Editing a nanobody against the antidote protein VapI

A surface rich in charged side chains is awkward to bind. Its lysines, arginines and glutamates are comfortable in water, and a binder that covers them must replace that water with suitable partners while finding nonpolar surface to bury. The target here posed that problem: the plasmid maintenance system antidote protein VapI from Lachnospiraceae, which contains an XRE-type helix-turn-helix domain.

Target sequence, possibly one domain of the protein: MKNIIKEETLGQRIKAARIRMGMTQEQLAEVMCIPKSTISAYENDKVDIKGSVLVELSKHLDTTPNYLLGLEGKEEDAYLKEINSLLAKITNIKIRRILKTQIEALVK

Starting binder, a nanobody of 121 residues: QVQLQESGGGLVQPGGSLRLSCAASGRTDNIEAGSWFRQAPGKEREFVAVAILDTGRLFYADSVQGRFTVSRDDAKNTVYLQMNSLKPEDTAVYYCAILRSDDYGPETWYWGQGTQVTVSS

Backbone model:
Amino acid sequence: MKNIIKEETLGQRIKAARIRMGMTQEQLAEVMCIPKSTISAYENDKVDIKGSVLVELSKHLDTTPNYLLGLEGKEEDAYLKEINSLLAKITNIKIRRILKTQIEALVK
Amino acid sequence: QVQLQESGGGLVQPGGSLRLSCAASGRTDNIEAGSWFRQAPGKEREFVAVAILDTGRLFYADSVQGRFTVSRDDAKNTVYLQMNSLKPEDTAVYYCAILRSDDYGPETWYWGQGTQVTVSS
């Protein structure tokens, strides 16, 4: 039984990301070139957010649209994120195949 | 105006524990978040932990996850940082920060003066 807290809303995730960046609503509004009242409406789930706005929010908040939408499931694992970044830098196909085989063996 | 006073810093051995306190005074209504940041010599200030009051959510930097716990005592207008399993890399000046909103809109971050934490043999 793991549901000890309510699932967060899109607006709550935007607010949390903004606060982690040490920003006020006014500061976020300034970088987004929109009114502060619009940021407040987004964070309080008062209005739907267009996809283009969500992408821009993600850039300024150093996060992803998928995180804000709640679609990145268990992205609690920052270590996995770091490993994926390292793997993306490996372009040699033979090396990638070897790593895949090794990872498959460990998963079992 | 909000004034923040950090306390609880000091010198501790690796593996030790410290508890930092941040007492808020002045206009302490409408606090939205209580947060901790730190700055080591020659480095930029970095996020450590935050408690977001309206959701009850706690967030931690990856480097302190599982070792540090942020909490608060509303009756005392105080935010705490419990630091366990301290490492030399945790040596820094620790700053308390509080996000406060006015009834009519503007948010302001208030910062304390900092308290030194030193982890060494």
């Amino acid at each position: 039984m793991k549901n000890i807290i309510k699932e967060e809303t899109l607006g709550q995730r935007i607010k949390a990301a903004r606060i982690r960046m040490g920003m006020t609503q006014e500061q976020l509004a300034e970088v987004m070139c929109i009114p502060k009242s619009t940021i407040s409406a987004y964070e309080n789930d008062k209005v739907d957010i267009k996809g283009s706005v969500l992408v821009e929010l993600s850039k300024h908040l150093d996060t992803t649209p998928n995180y804000l939408l709640g679609l990145e499931g268990k992205e609690e694992d920052a270590y996995l994120k770091e490993i994926n970044s390292l793997l993306a830098k490996i372009t040699n196909i033979k090396i990638r195949r070897i790593l895949k085989t090794q990872i498959e063996a460990l998963v079992k | 105006q909000v004034q923040l006073q950090e306390s609880g810093g000091g010198l501790v051995q690796p593996g030790g524990s410290l508890r930092l306190s941040c007492a808020a005074s002045g206009r302490t209504d409408n606090i939205e978040a209580g947060s901790w940041f730190r700055q080591a010599p020659g480095k930029e200030r970095e996020f450590v932990a935050v408690a977001i009051l309206d959701t009850g959510r706690l967030f931690y930097a990856d480097s302190v996850q599982g070792r540090f716990t942020v909490s608060r005592d509303d009756a005392k207008n105080t935010v705490y940082l419990q630091m366990n399993s301290l490492k030399p890399e945790d040596t820094a000046v620790y700053y308390c920060a509080i996000l406060r909103s006015d009834d009519y809109g503007p948010e302001t971050w208030y910062w304390g003066q900092g308290t030194q934490v030193t982890v060494s043999s």

Every structure, and every verdict on whether an edit helped, hurt or preserved binding, came from computation rather than measurement. Numbering is sequential along each chain, not by an antibody scheme. Edits were always made to the binder, on the best version so far, called the working design. At first this was the starting nanobody, which could not be placed reliably on the target.

1. The first design combined I52→V and R57→L in CDR2, where neither original residue had a known partner. Following these edits, the complex was predicted to be less stable. Its geometry remained uncertain, so neither the lost methyl group nor the lost charge could be blamed.

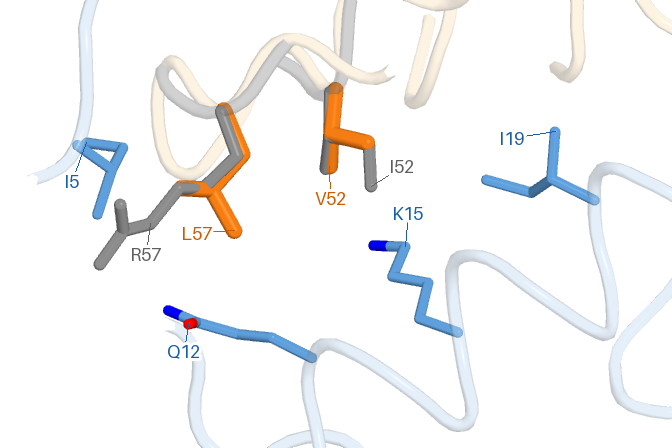
R57→L and I52→V near target I5, Q12, K15 and I19, with the old binder laid onto the new pose; old side chains are gray, new ones orange and target residues blue. The close-ups each come from a single predicted structure, whose polar contacts are dashed; the text follows the consensus of the predictions, so the two can differ.

2. I52→V was next paired with F59→N, which exchanged an aromatic ring in CDR2 for a short amide. The old contacts were unknown. Predicted affinity was reduced, and no dependable arrangement emerged. Both designs so far had shortened I52, a hint that its size mattered, although neither isolated that edit.

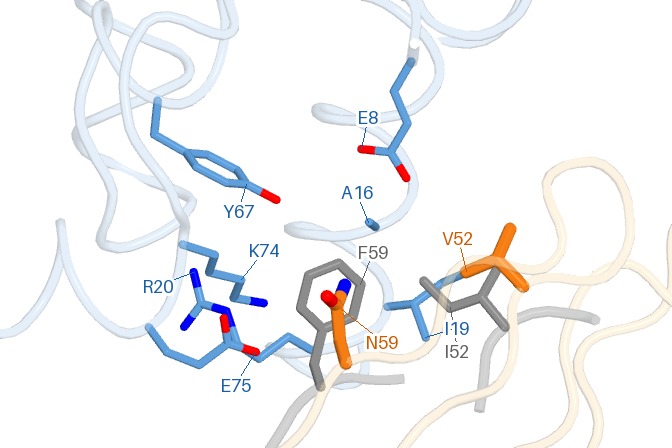
F59→N and I52→V with target residues including A16, I19, R20 and Y67.

3. R57→K in CDR2 came with L99→P in CDR3, both at positions without established contacts. The outcome for predicted binding was a decline, with the placement still unclear. Lysine kept the charge, while proline restricted the backbone and may have been the more disruptive edit.

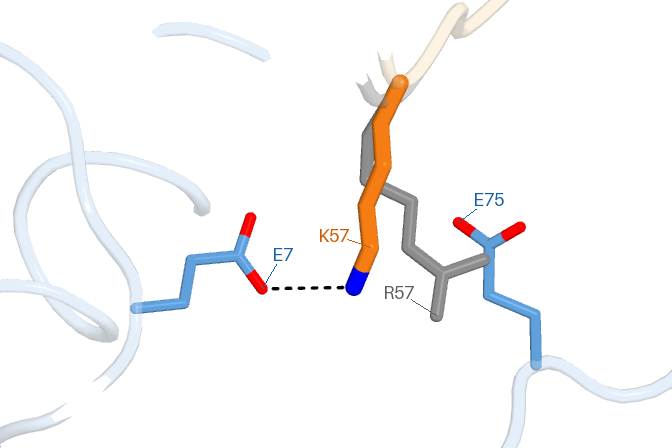
R57→K near target E7 and E75, with the old binder laid onto the new pose.

4. R57→G removed the arginine side chain, whose partners were still undefined. Modelled binding held about steady against the working design. G57 made no lasting contact with the target, and the result suggested that the arginine contributed little at this stage. The edit was not kept.

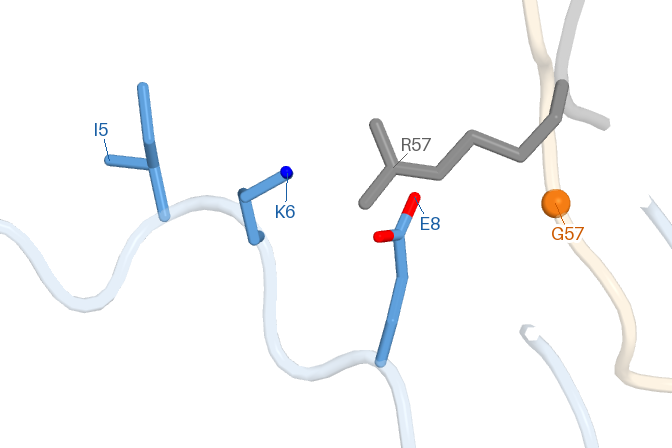
R57→G with target I5, K6 and E8.

5. A33→L enlarged a small CDR1 residue whose surroundings in the complex were unknown. This variant was dropped, being predicted to bind worse. Leucine may have been too bulky, but the model was too uncertain to show it.

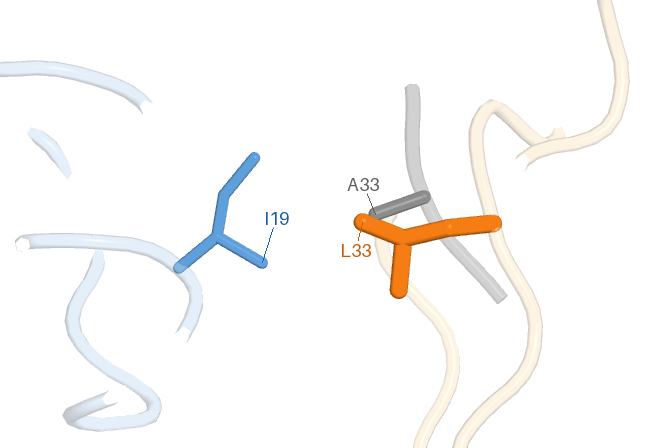
A33→L with target I19.

6. R57→D reversed the charge of the same unplaced CDR2 arginine. Following the edit, the modelled complex was about equally stable and no better defined. As with glycine, the implication was that the starting design did not depend on a positive charge here. The working design stayed as it was.

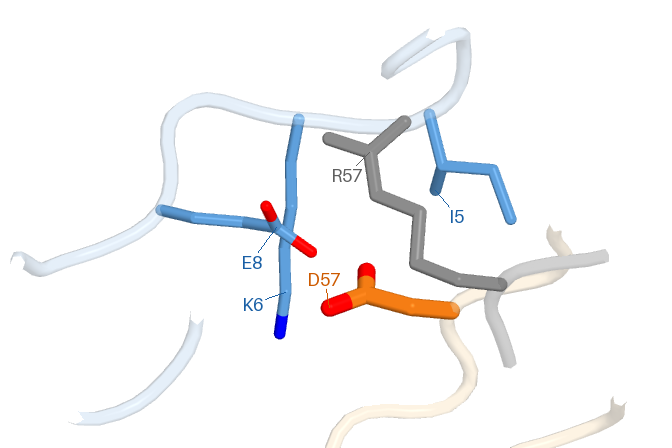
R57→D with target I5, K6 and E8.

7. R57→K was combined with W109→R, which put a charged chain in place of a large CDR3 ring. Neither old residue had assignable contacts. Computed affinity was reduced, and the docking stayed ambiguous. Since position 57 had tolerated harsher edits, losing the tryptophan was the likelier cause.

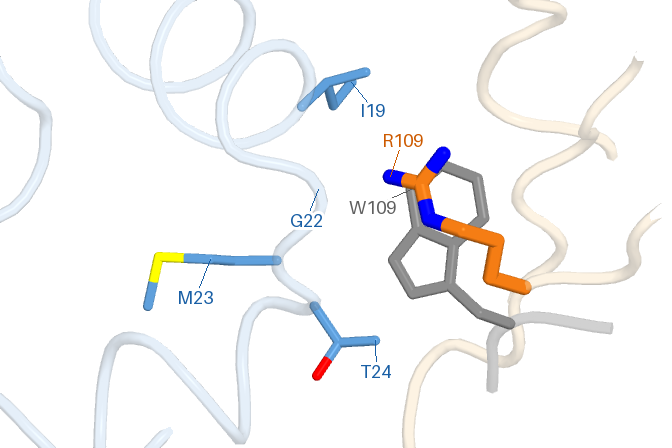
W109→R with target I19, G22, M23 and T24.

8. I52→W replaced the CDR2 isoleucine, still without a known partner, with the largest side chain. The predicted result was weaker binding, again without a trustworthy structure. Designs with both smaller and larger residues here had now fared worse, perhaps because isoleucine was about the size that fitted.

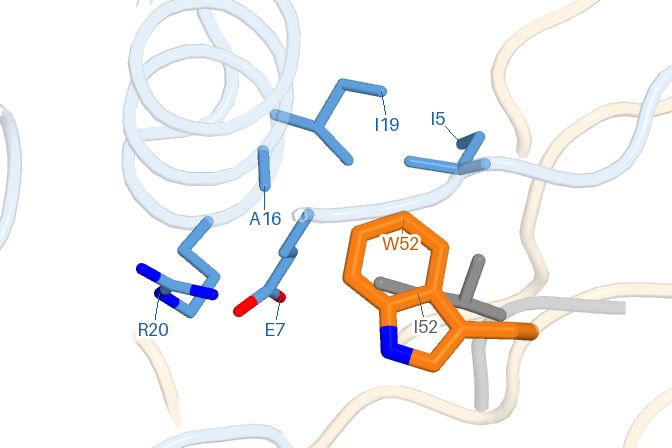
I52→W near target A16, I19 and R20, with the old binder laid onto the new pose.

9. D54→S in CDR2 and E107→V in CDR3 removed negative charges whose partners could not yet be identified. Predicted binding deteriorated relative to the working design. Acids could plausibly complement the target's basic residues, but the unresolved complex offered no evidence for either position.

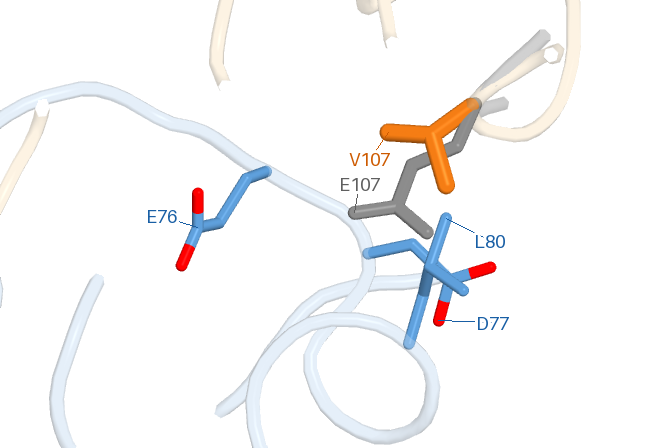
E107→V near target E76, D77 and L80, with the old binder laid onto the new pose.

10. E32→L in CDR1 and T55→G in CDR2 replaced polar residues with no defined contacts. This variant brought no real gain or loss in predicted binding and was set aside. With the nanobody still unplaced, the tie said little about what either residue might do in a settled interface.

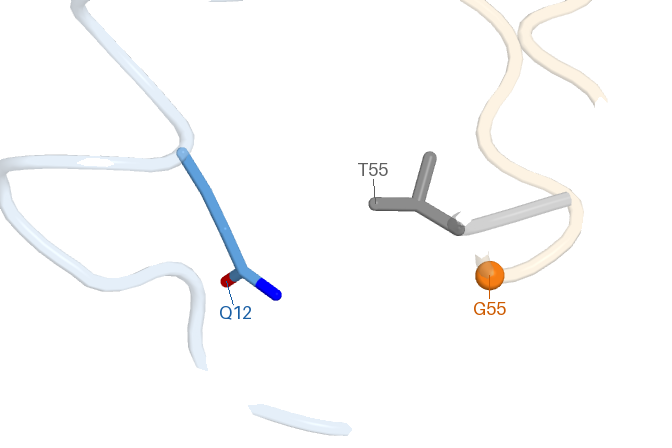
T55→G with target Q12.

11. E107→K and W109→S reversed a charge and removed a ring in CDR3, where the contacts remained unknown. Following these edits, the computed complex was less stable and its orientation still doubtful. Every design altering E107 or W109 had now done worse, suggesting that this stretch mattered, though each had carried a second edit.

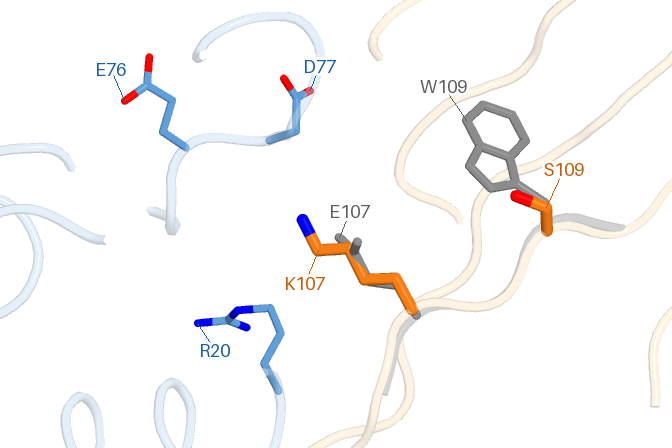
E107→K and W109→S near target R20, E76 and D77, with the old binder laid onto the new pose.

12. D54→N neutralized a CDR2 acid and G105→L added a side chain in CDR3, again at positions without known partners. Predicted affinity was essentially unchanged. N54 only grazed target K15, and L105 found no consistent contact, so neither seemed to offer much. Neither was carried forward.

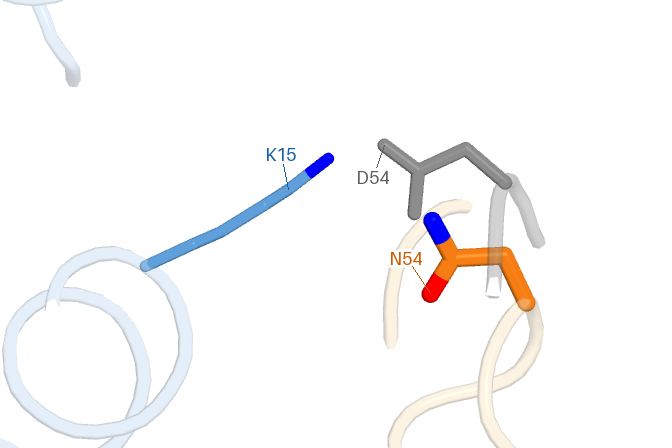
D54→N with target K15.

13. F59→Q exchanged the CDR2 phenylalanine, whose contacts were undefined, for a flexible amide. The outcome for predicted binding was an improvement, and this became the working design. The nanobody now had a definable position, with Q59 resting against target R20. Glutamine can lie along an arginine and accept a hydrogen bond from it, which probably suited this polar spot. The asparagine in design 2 had less reach, but it also came with I52→V, so the comparison was not clean.

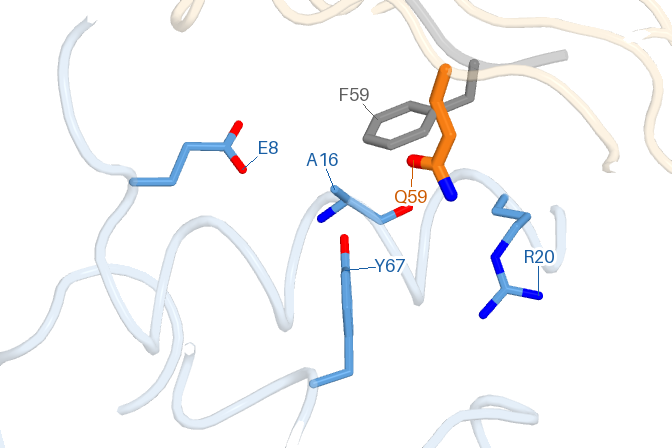
F59→Q with target E8, A16, R20 and Y67.

14. T55→Q lengthened a CDR2 residue that lay against target Q12. Modelled binding improved over the working design, and the edit was kept. Q55 stayed against Q12, while framework residue F37 gained contact with target R20. Binder R57 lost its contact with target A16 and its hydrogen bond to target Y67, and binder D62 was no longer close to target E75. The longer side chain may have reseated the nanobody, with the benefit coming partly from separating those like charges.

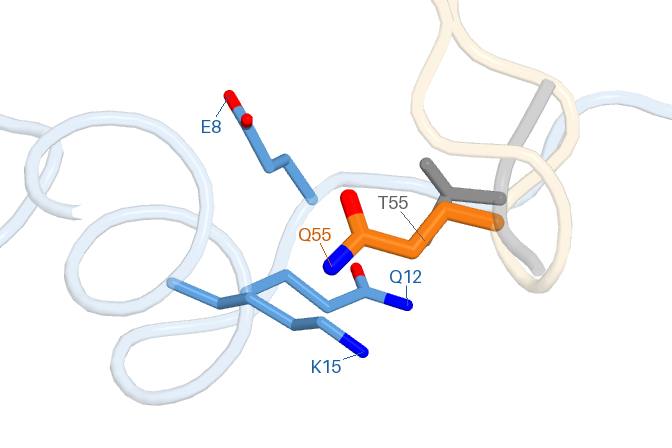
T55→Q with target E8, Q12 and K15.

15. G34→L added bulk at a CDR1 glycine that had no regular contact with the target. The variant was predicted to bind about as well as before and was not adopted. L34 did not engage the target either, which probably explained the indifference.

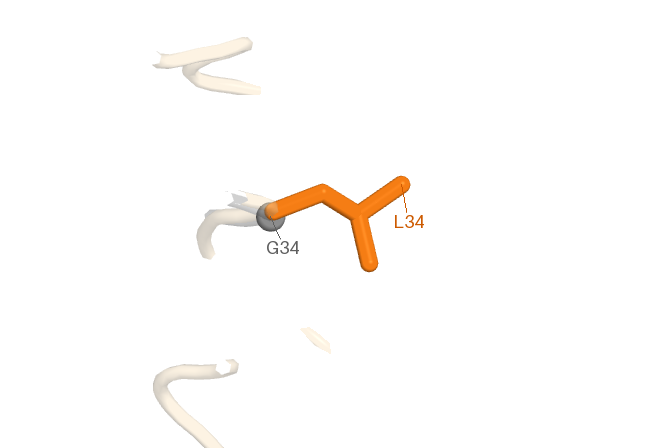
G34→L, with no target residue close enough to be drawn.

16. V50→T in CDR2 came with P106→R in CDR3. The valine had sat against target I19, and the proline had only brushed target E26 and K36. Following these edits, the complex was predicted to be more stable, and both were carried forward. T50, similar in shape to valine, retained the I19 contact, while R106 had no persistent partner. Binder R57 gained a hydrogen bond to the backbone of target Q12. The benefit may have come from a small shift in the loops, and neither edit could be credited alone.

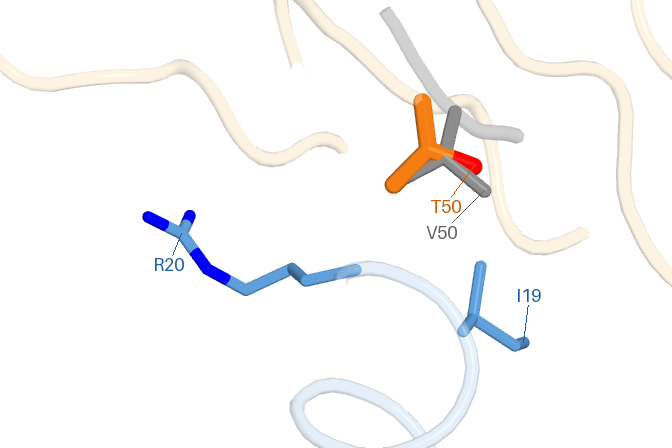
V50→T with target I19 and R20.

17. E32→Y replaced a CDR1 glutamate that formed a salt bridge with target K15. Expected affinity was reduced, and the glutamate was retained. Y32 held no stable contact. Binder R57 exchanged its bond to the Q12 backbone for its earlier contacts with target A16 and Y67, and binder Q59 bonded to the A16 backbone. These gains apparently did not repay the lost charge pair. Leucine had been tolerated here in design 10, but alongside another edit and before the nanobody had a defined position.

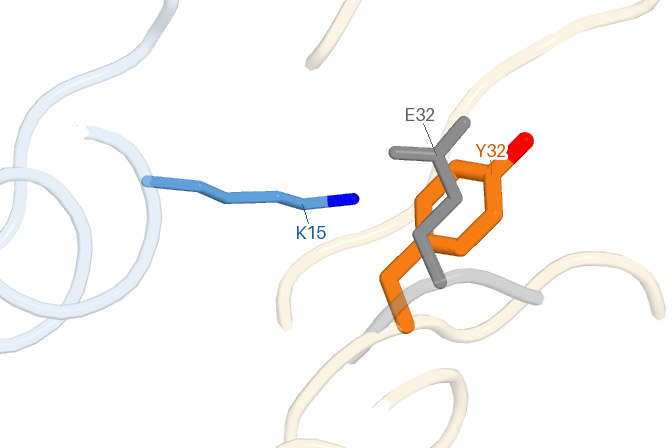
E32→Y with target K15.

18. G34→L returned, now with its CDR1 neighbour S35→T. The glycine had no steady partner, and the serine lightly touched target I19. The result was better predicted binding, and both edits entered the working design. L34 still stood clear of the target, and T35 still only skimmed I19. In CDR2, Q55 gained a hydrogen bond to the backbone of target Q12, while R57 gave up its own bond there and a salt bridge with target E8, bonding instead to the backbone of target K6. The effect therefore seemed indirect. Design 15 pointed toward S35→T or the combination, although it had tested G34→L on an earlier background.

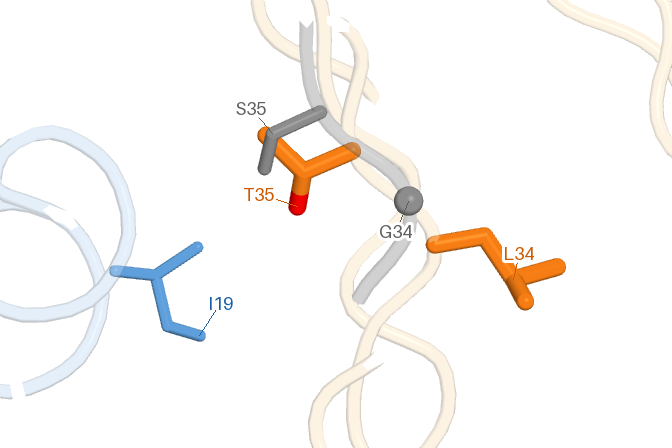
S35→T and G34→L with target I19.

19. T35→P was paired with R57→K. The threonine had been at the fringe of target I19, while the arginine lay along target E8 and bonded to the K6 backbone. Computed binding deteriorated, and both edits were discarded. P35 pressed against I19, and K57 stayed against E8 and formed a salt bridge with it, but the K6 bond and binder T50's contact with I19 disappeared. Proline may have distorted the local backbone, or lysine may have replaced arginine's hydrogen bonding poorly; the pairing left this open.

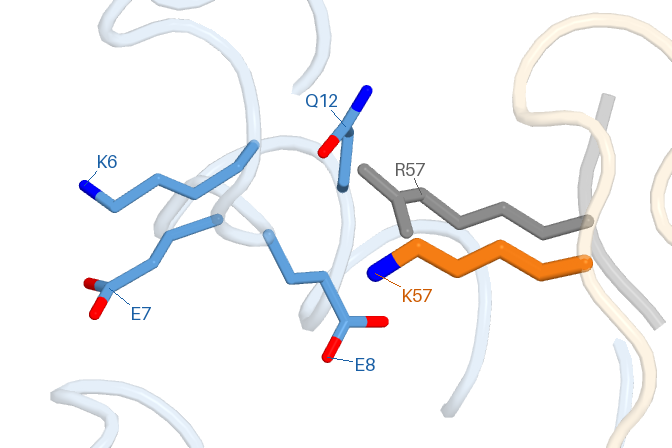
R57→K with target K6, E7, E8 and Q12.

Design 18 was the best overall, carrying G34→L, S35→T, V50→T, T55→Q, F59→Q and P106→R. It was predicted to bind far better than the start, and its interface was modelled with confidence.

Final sequence: QVQLQESGGGLVQPGGSLRLSCAASGRTDNIEALTWFRQAPGKEREFVATAILDQGRLQYADSVQGRFTVSRDDAKNTVYLQMNSLKPEDTAVYYCAILRSDDYGRETWYWGQGTQVTVSS

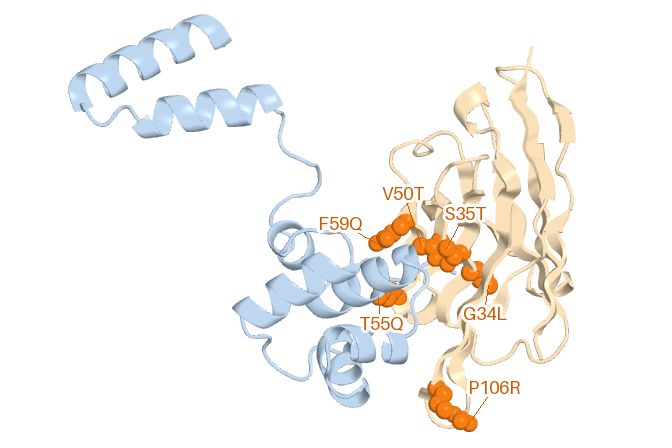
The whole final complex, with the target pale blue, the binder pale orange and the side chains that differ from the start as orange spheres.

The predictions favored a nonpolar cradle around target I19, formed by binder A33, T50, I52, L99 and W109, with I52 also meeting target A16. Small or medium side chains suited most of this cradle. The large exception, W109, also covered target G22 and M23 and hydrogen-bonded to their backbone.

Around that centre, the models favored acids facing the target's bases: binder E32 and D54 paired with K15, and binder E107 with R18. E107 also lay against target T24 and Q25 and bonded to the Q25 backbone. Target R20 was met by the framework rings F37 and F47 and a hydrogen bond from binder Q59. At the edges, binder Q55 bonded to the backbone of target Q12, binder R57 to that of target K6, and the backbone of binder G105 to target K36.

The best-supported choices were glutamine at binder positions 55 and 59 and glutamate at 32, each tested by a single edit. The predictions argued against added bulk at 33 or 52 and, less firmly because the edits were paired, against proline at 35 or 99 and replacing E107 or W109. They also favored judging the interface as a whole, since a new salt bridge or closer contact did not by itself ensure better predicted binding.